Engineer: The target is a DUF3052 family protein from Alphaproteobacteria, possibly a single domain of it. Its site is a mostly helical surface, with contributions from loops and a strand.

The target sequence is: MPTTSPTDARPQGNRAGKTGPVAANQDDPISVPQKLGFKPGMVCSVLDVPNGFRHGLPATSAAEPELILAFATDRASLGRVAARALDLYGVGGRLWFAYPKKGGPIRSDLDRDHGWEPLTQAGLLPVTQVALDGTWSALRFRLREEVPTLTRKGG

The starting minibinder, 71 residues long, is: SRLEEVEAEIKRMSREHFEAVGLPFDPAMAYNHEVMKEVSDGLKRTDGARFRRFRALRRELYELWAEAAAQ

The two are predicted to dock like this:
């Protein structure tokens, strides 16, 4: 492409391929709750939060959370937290797993494409990725039967 | 291997549950979350000891899957 990667172009990186005009508020990044699709009133559960991470969600212990954010630093920790997250997860909810960014300060054997067998073997598909901050990305998973090619009731 | 043992035991318990409630069981879908949840919820209502065993196997399964991917 004649246009280089937006990250390599002037200050419009890839996702930041928009030049944000300097508004009255220079700290205008989308907040973590907004990135995760949080709406006021949602019941949330946040699992294994790293020390010092501010997620901005109302952390509740209610059964049947509408939004789950689970942190996994590596495949071993994913294996441990996935069971707890799936015990809480119901169809229609937002299920997010946060993991360390490649090139960030945390070494990890998880990345966008590798290590997610505990979820994919349970029939979930990764559908969305967002960057939470400079250290963490998050992947959203949804049940495969929300895609019409899988086993469904009434078959 | 331990993974194969856990997988087989989960399938066995799931088949027994589906047969007991008169529903068809597809072993190719044994690890699907909704299938596992049907078994788990059913056992929770009817047989607490088997529920705890199934839950433990499921948690071990996820850990073993994560370990296998790391190897």
């Amino acid at each position: 492409m004649p246009t280089t990667s937006p990250t390599d172009a002037r200050p419009q990186g890839n996702r930041a391929g928009k030049t944000g005009p300097v508004a009255a508020n220079q700290d205008d990044p989308i907040s973590v709750p907004q990135k995760l699709g949080f709406k006021p009133g949602m019941v949330c559960s946040v699992l294994d939060v790293p020390n010092g991470f501010r997620h901005g969600l109302p952390a509740t212990s209610a059964a049947e959370p509408e939004l789950i954010l689970a942190f996994a630093t590596d495949r071993a920790s994913l294996g441990r937290v996935a069971a707890r997250a799936l015990d809480l997860y119901g169809v229609g909810g937002r299920l997010w797993f946060a993991y360390p960014k490649k090139g960030g300060p945390i070494r990890s054997d998880l990345d966008r494409d590798h290590g997610w067998e505990p979820l994919t073997q349970a029939g979930l598909l990764p559908v969305t990725q967002v960057a939470l901050d400079g250290t963490w990305s998050a992947l959203r998973f949804r049940l495969r039967e929300e895609v019409p090619t899988l086993t469904r009731k009434g078959g | 291997s331990r993974l194969e043992e856990v997988e087989a035991e989960i399938k066995r318990m799931s088949r027994e549950h589906f047969e007991a409630v008169g529903l068809p069981f597809d072993p190719a879908m044994a690890y699907n979350h909704e299938v596992m949840k049907e078994v788990s919820d059913g056992l929770k209502r009817t047989d607490g000891a088997r529920f705890r065993r199934f839950r433990a196997l499921r948690r071990e399964l996820y850990e073993l899957w994560a370990e296998a991917a790391a190897q």

How do they meet?

Analyst: The structures and binding effects here may be plausible, but all are computed rather than measured. On binder helix 2, His33 rests against the target's Leu86, Tyr89 and Leu143, while Glu34 lies by its Leu143 and Glu145. On binder helix 3, Arg58 and Arg59 form salt bridges with target Asp87. Further along, Tyr62 meets target Ala83 and Leu86, Glu63 meets target Arg80, and Trp65 covers target Pro118 and Gln121.

Engineer: What happens with the binder replacements R59W and E63W?

Analyst: This mutant is predicted to bind far more weakly than the start. It has no reliable docked position, so its contacts are unknown. Bulky tryptophans may crowd the target helix, and Trp59 cannot form a salt bridge, but neither replacement can be blamed alone.

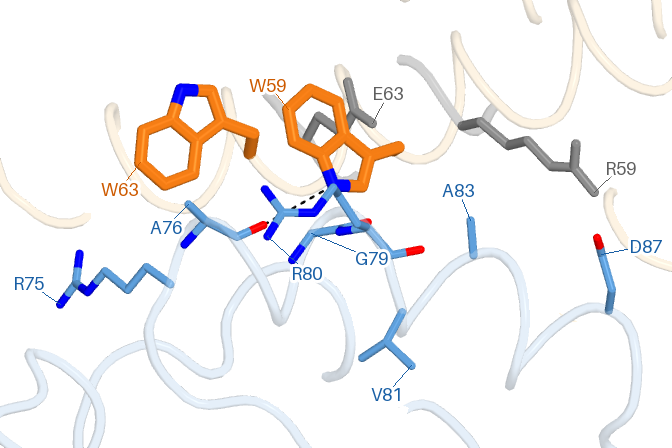
R59W and E63W are shown with old side chains in gray, new ones in orange, and target residues including Arg80, Ala83 and Asp87 in blue. Only one of the repeated predictions is pictured each time, with dashes for its possible hydrogen bonds; the text goes by what most predictions agree on, which may be fewer bonds.

Engineer: What about R59M alone?

Analyst: It is predicted to be harmless, without improving on the start. Methionine keeps the contact with target Ala83 and gives up the bridge to Asp87. Binder Arg55 now pairs with that aspartate, which may compensate.

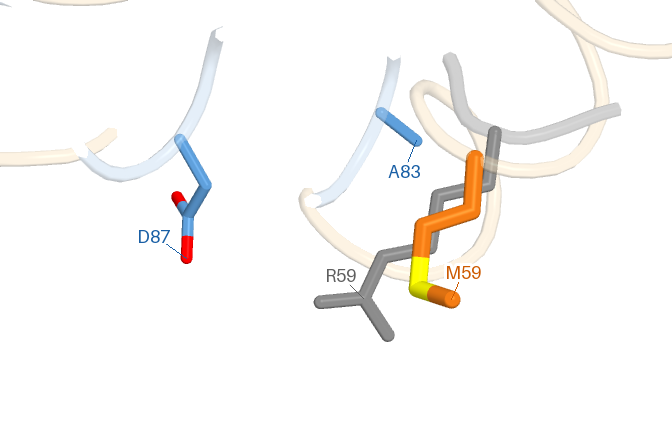
R59M is shown beside target Ala83 and Asp87.

Engineer: And R58Y, next door?

Analyst: That is expected to hurt. Tyrosine removes a charge that pairs with target Asp87 and adds a rigid ring. Either could matter, but the binder's placement is too uncertain to tell.

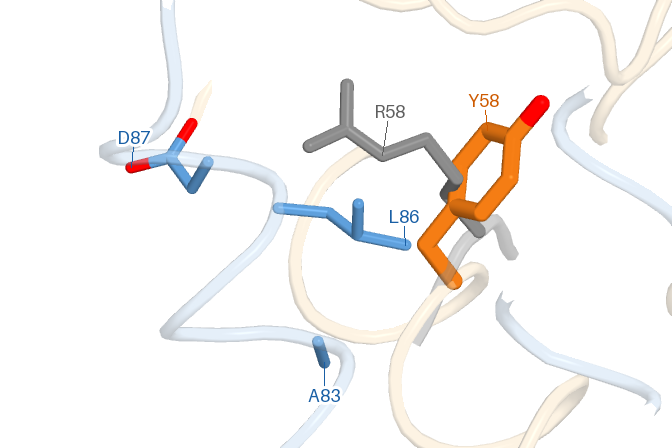
R58Y appears with target Ala83, Leu86 and Asp87.

Engineer: How does A69S fare, near the end of helix 3?

Analyst: The modelled interaction stays about the same. Like alanine, serine touches target Glu117 and hydrogen-bonds to target Arg75 through its backbone. The hydroxyl seems to add nothing, and alanine stays.

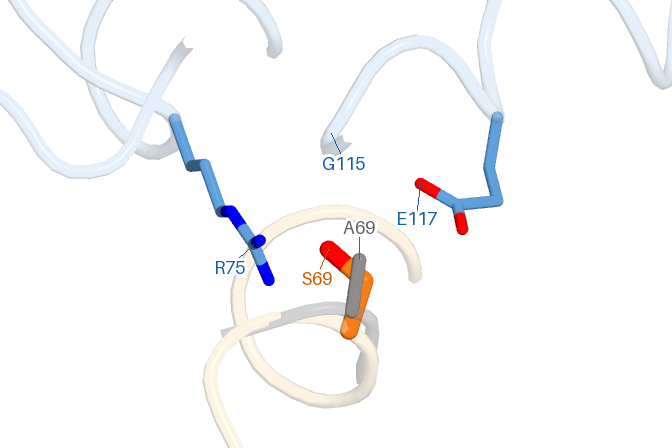
A69S is drawn near target Arg75 and Glu117.

Engineer: What does R59L do?

Analyst: It is expected to reduce affinity. Leucine cannot bridge to target Asp87, and no dependable binding arrangement emerges. Since uncharged methionine is tolerated here, leucine's branched shape may be the difficulty.

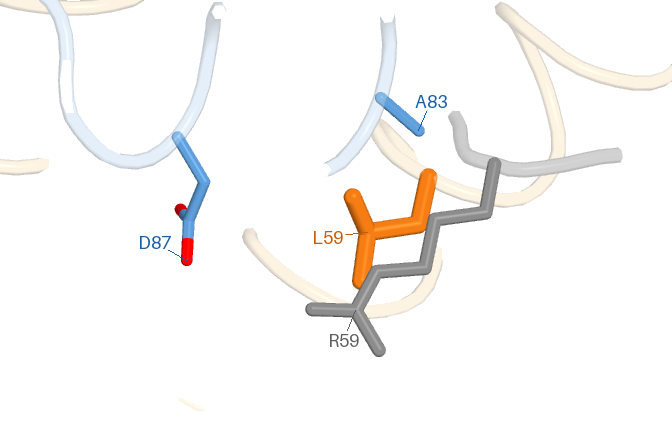
R59L is shown with target Ala83 and Asp87.

Engineer: Suppose E34N and R58M come together.

Analyst: Predicted affinity is about level, so the start remains the running best. Asn34 still touches target Leu143 and removes a negative charge beside target Glu145. Met58 has no lasting contact, though binder Arg55 takes up a bridge to target Asp87. A gain and a loss may cancel, or both replacements may be neutral.

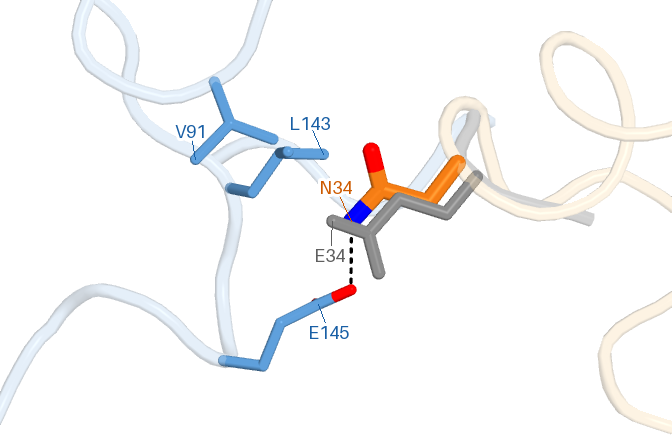
E34N appears beside target Leu143 and Glu145.

Engineer: What about H33I with Y62E?

Analyst: The modelled interaction gets much weaker, and the binder cannot be placed with confidence. Isoleucine cannot reproduce histidine's side-chain hydrogen bond to the backbone of target Tyr89. Glutamate puts a charge where the tyrosine meets nonpolar target Ala83 and Leu86. Either could be costly.

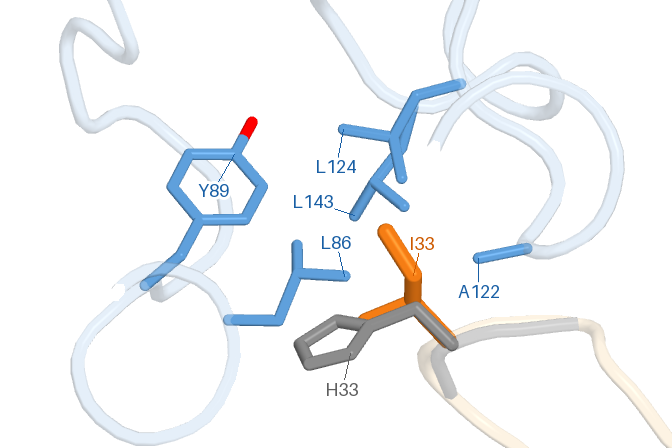
H33I, laid onto the earlier design's pose, is shown among target Leu86, Tyr89 and Leu143.

Engineer: And H33M?

Analyst: This mutant is predicted to bind more tightly and becomes the running best. Methionine loses the hydrogen bond to target Tyr89 but keeps histidine's packing partners and the backbone bond to target Ala122. It also nestles against target Ala122 and Leu124, suggesting that its flexible chain fills this nonpolar pocket well. Elsewhere, binder Lys37 bonds to the backbone of target Asp87 and binder Tyr62 reaches target Pro118, while binder Arg59 loses its salt bridge.

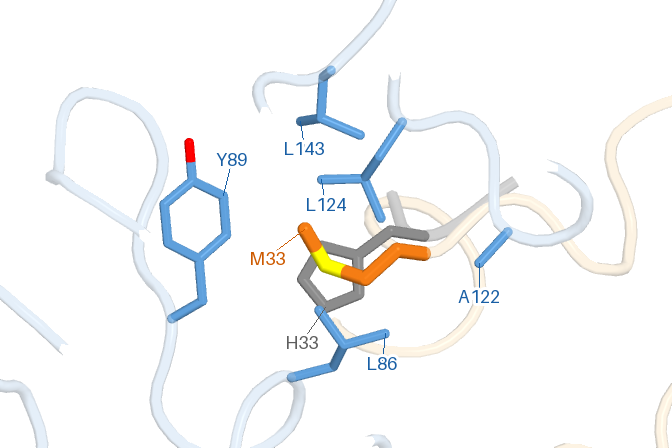
H33M is drawn among target Leu86, Tyr89, Ala122, Leu124 and Leu143.

Engineer: What comes of adding E34R and E63V?

Analyst: The pair is expected to enhance affinity, and both are carried forward. Arg34 turns a like-charge encounter with target Glu145 into a salt bridge. Val63 lies against target Arg80, as the glutamate does. Binder Arg59 regains its bridge, and Lys37 loses its hydrogen bond. The charge reversal is an appealing explanation, but its share cannot be separated from valine's.

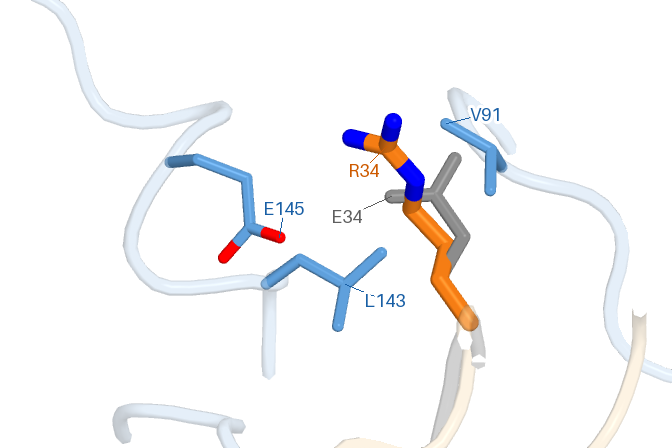
E34R is shown near target Leu143 and Glu145.

Engineer: How about R34K and V63T at those same positions?

Analyst: Together they are predicted to be very harmful. Lys34 keeps the bridge to target Glu145 and touches Leu143, whereas Thr63 only grazes target Gly79 and Arg80. Binder Tyr62 gains target Gly79, and Trp65 loses a contact that the running best makes with target Ala122. Trading a valine methyl for a hydroxyl may loosen the packing, though lysine could contribute too.

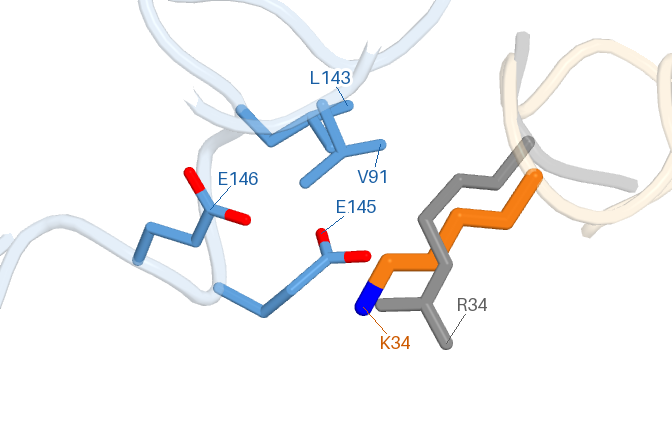
R34K appears with target Leu143, Glu145 and Glu146.

Engineer: What about N32V, in the loop before helix 2, with M33I?

Analyst: Weaker binding is predicted. Binder position 32 is at the fringe of the interface either way. Ile33 loses packing against target Tyr89 and Ala122, perhaps because a chain branched near the backbone fits poorly. Binder Tyr62 also leaves target Pro118, and new hydrogen bonds from binder Lys37 apparently do not make up the difference.

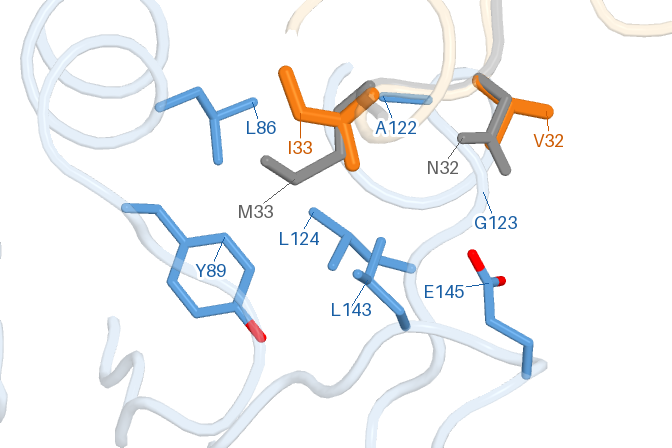
M33I and N32V are shown with target Tyr89, Ala122, Gly123 and Leu143.

Engineer: And M33L with V63M?

Analyst: This combination is expected to hurt. Leu33 keeps the backbone bond but no longer packs against target Ala122 or Leu124. Met63 still meets target Arg80, while binder Trp65 slips off target Ala122. A less well filled pocket is plausible, although neither replacement is isolated.

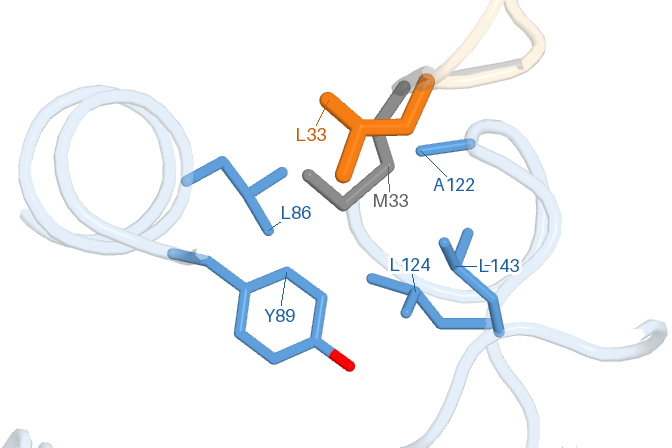
M33L is drawn among target Leu86, Tyr89, Ala122 and Leu124.

Engineer: What do Y31I and W65S do together?

Analyst: They make the modelled interaction weaker. Binder loop position 31 only brushes the target before and after. Ser65 touches target Pro118 and hydrogen-bonds to Gln121, but lacks tryptophan's packing against Gln121 and Ala122. A small polar group probably cannot stand in for that broad ring.

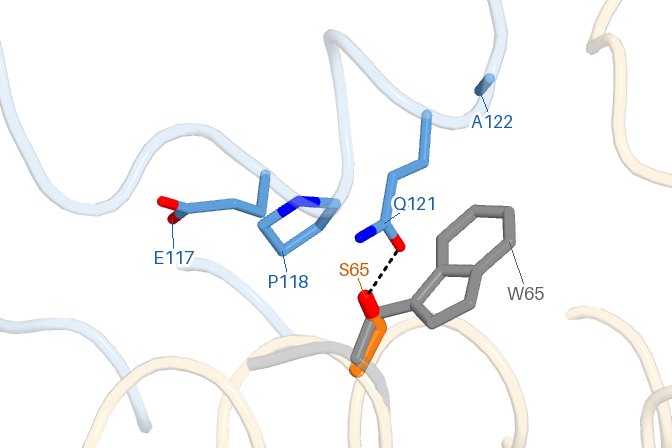
W65S appears beside target Pro118, Gln121 and Ala122.

Engineer: How does R59H compare with the running best?

Analyst: It is predicted to be harmful. Histidine retains the contact with target Ala83 but not the bridge to Asp87, probably because it is shorter and mostly uncharged. No substitute bridge appears, and binder Trp65 loses touch with target Ala122.

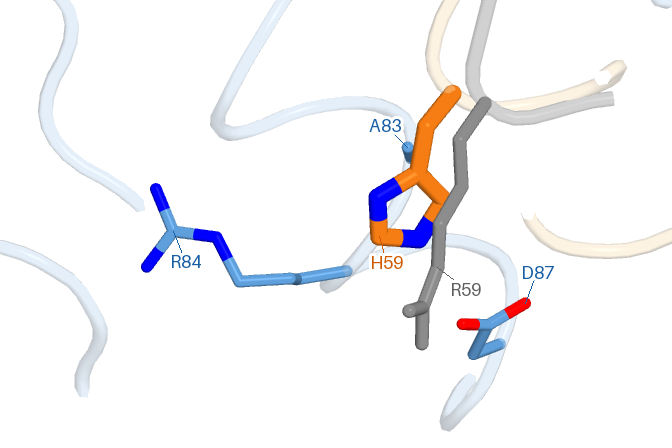
R59H is shown with target Ala83, Arg84 and Asp87.

Engineer: What about M29F, in the binder's loop?

Analyst: Affinity is expected to be essentially unchanged. Neither side chain holds a steady contact with the target, so the ring seems to have nothing to engage. Met29 stays.

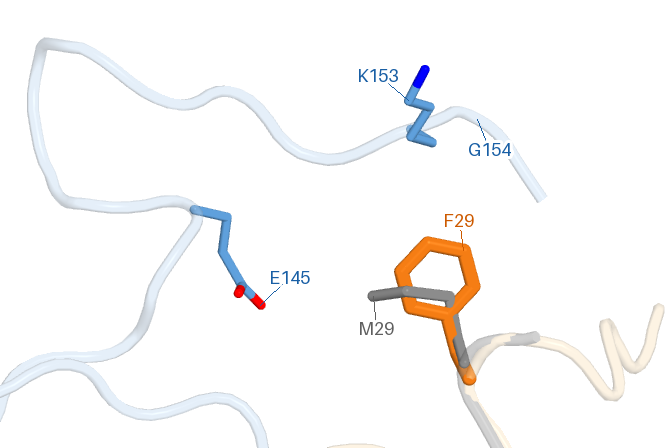
M29F is drawn with target Glu145, Lys153 and Gly154.

Engineer: And V63N by itself?

Analyst: That is expected to reduce affinity sharply. Valine sits against target Arg80, while asparagine merely skims target Ala76, Gly79 and Arg80. This spot seems to reward nonpolar contact, perhaps with the arginine's hydrocarbon stem, which a short polar amide supplies poorly.

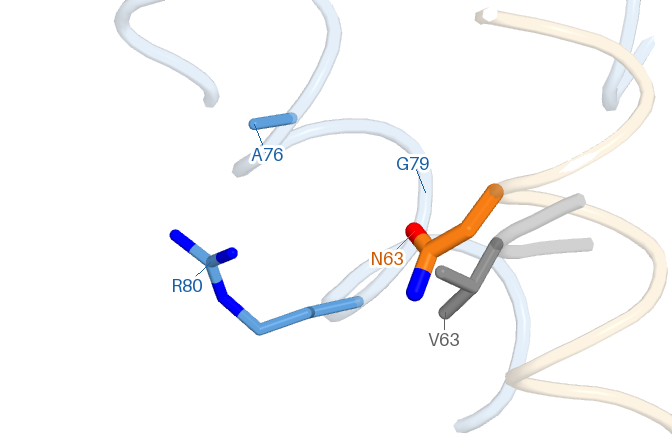
V63N appears near target Ala76, Gly79 and Arg80.

Engineer: What happens with Y31M and M33H?

Analyst: The modelled interaction gets stronger, making this mutant the running best. His33 restores the hydrogen bond to the backbone of target Tyr89 but gives up packing against target Ala122 and Leu124. Met31, like the tyrosine, hardly reaches target Gln121 and Ala122, and binder Tyr62 loses target Pro118. The contacts do not explain the gain. Since methionine outperforms histidine at 33 in the starting design, Met31 or the changed surroundings may matter.

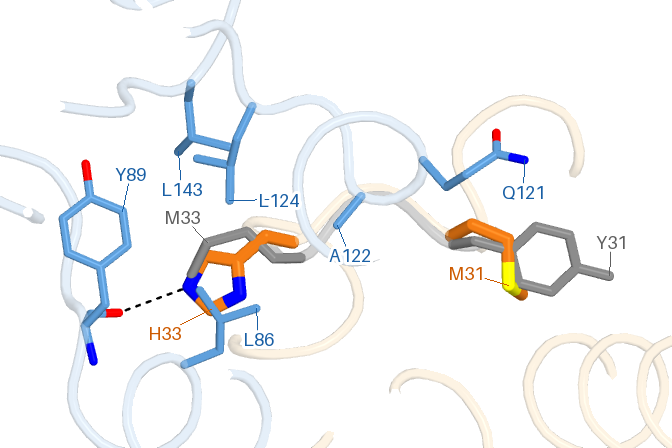
M33H and Y31M are shown with target Tyr89, Gln121, Ala122 and Leu143.

Engineer: And R59N with W65A?

Analyst: These are expected to hurt a great deal. Asn59 still touches target Ala83 but loses the bridge to Asp87. Ala65 contacts target Glu117 and Pro118 but leaves Gln121 and Ala122. Binder Arg34 gains a bridge to target Glu146, and Tyr62 regains target Pro118, yet the combined losses appear to dominate.

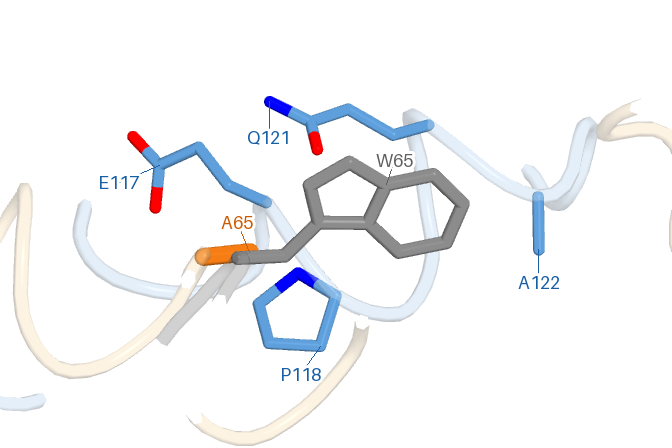
W65A is drawn beside target Glu117, Pro118, Gln121 and Ala122.

Engineer: Which design is best overall?

Analyst: The one carrying Y31M, E34R and E63V, with its original His33 restored. It is predicted to bind far more tightly than the start, with a confidently modelled interface.

Its sequence is: SRLEEVEAEIKRMSREHFEAVGLPFDPAMAMNHRVMKEVSDGLKRTDGARFRRFRALRRELYVLWAEAAAQ

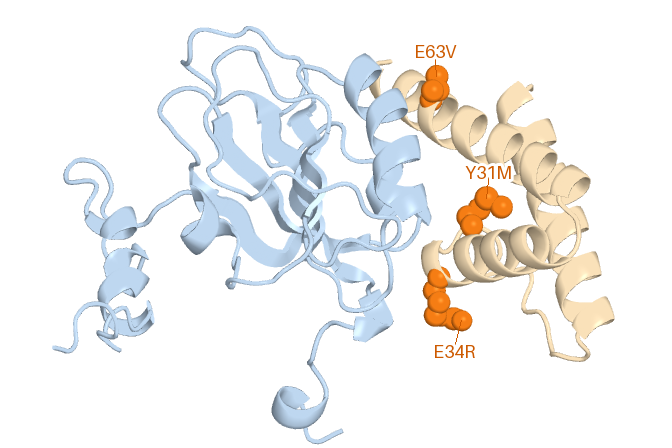
The final complex shows the target in pale blue and the binder in pale orange, with the side chains from Y31M, E34R and E63V as orange spheres.

Engineer: So what does this target want from a binder?

Analyst: On binder helix 2, the predictions favor histidine or methionine at 33, in the pocket lined by target Leu86, Tyr89 and Leu143. They also favor arginine at 34 opposite target Glu145, though that evidence comes from paired replacements.

On helix 3, they favor arginines at 58 and 59 facing target Asp87, with methionine tolerated at either in mutants where binder Arg55 supplies a bridge. The preferred packing comes from Tyr62 against target Ala83 and Leu86, a compact nonpolar valine at 63 against target Arg80, and a broad tryptophan at 65 across target Pro118, Gln121 and Ala122. Alanine or serine serves at 69, where the backbone bonds to target Arg75.

The predictions disfavor asparagine at 63, tyrosine at 58, and leucine or histidine at 59. With less certainty, because the replacements come in pairs, they also argue against branched chains at 33, glutamate at 62, threonine at 63, tryptophans at 59 and 63, and small side chains at 65.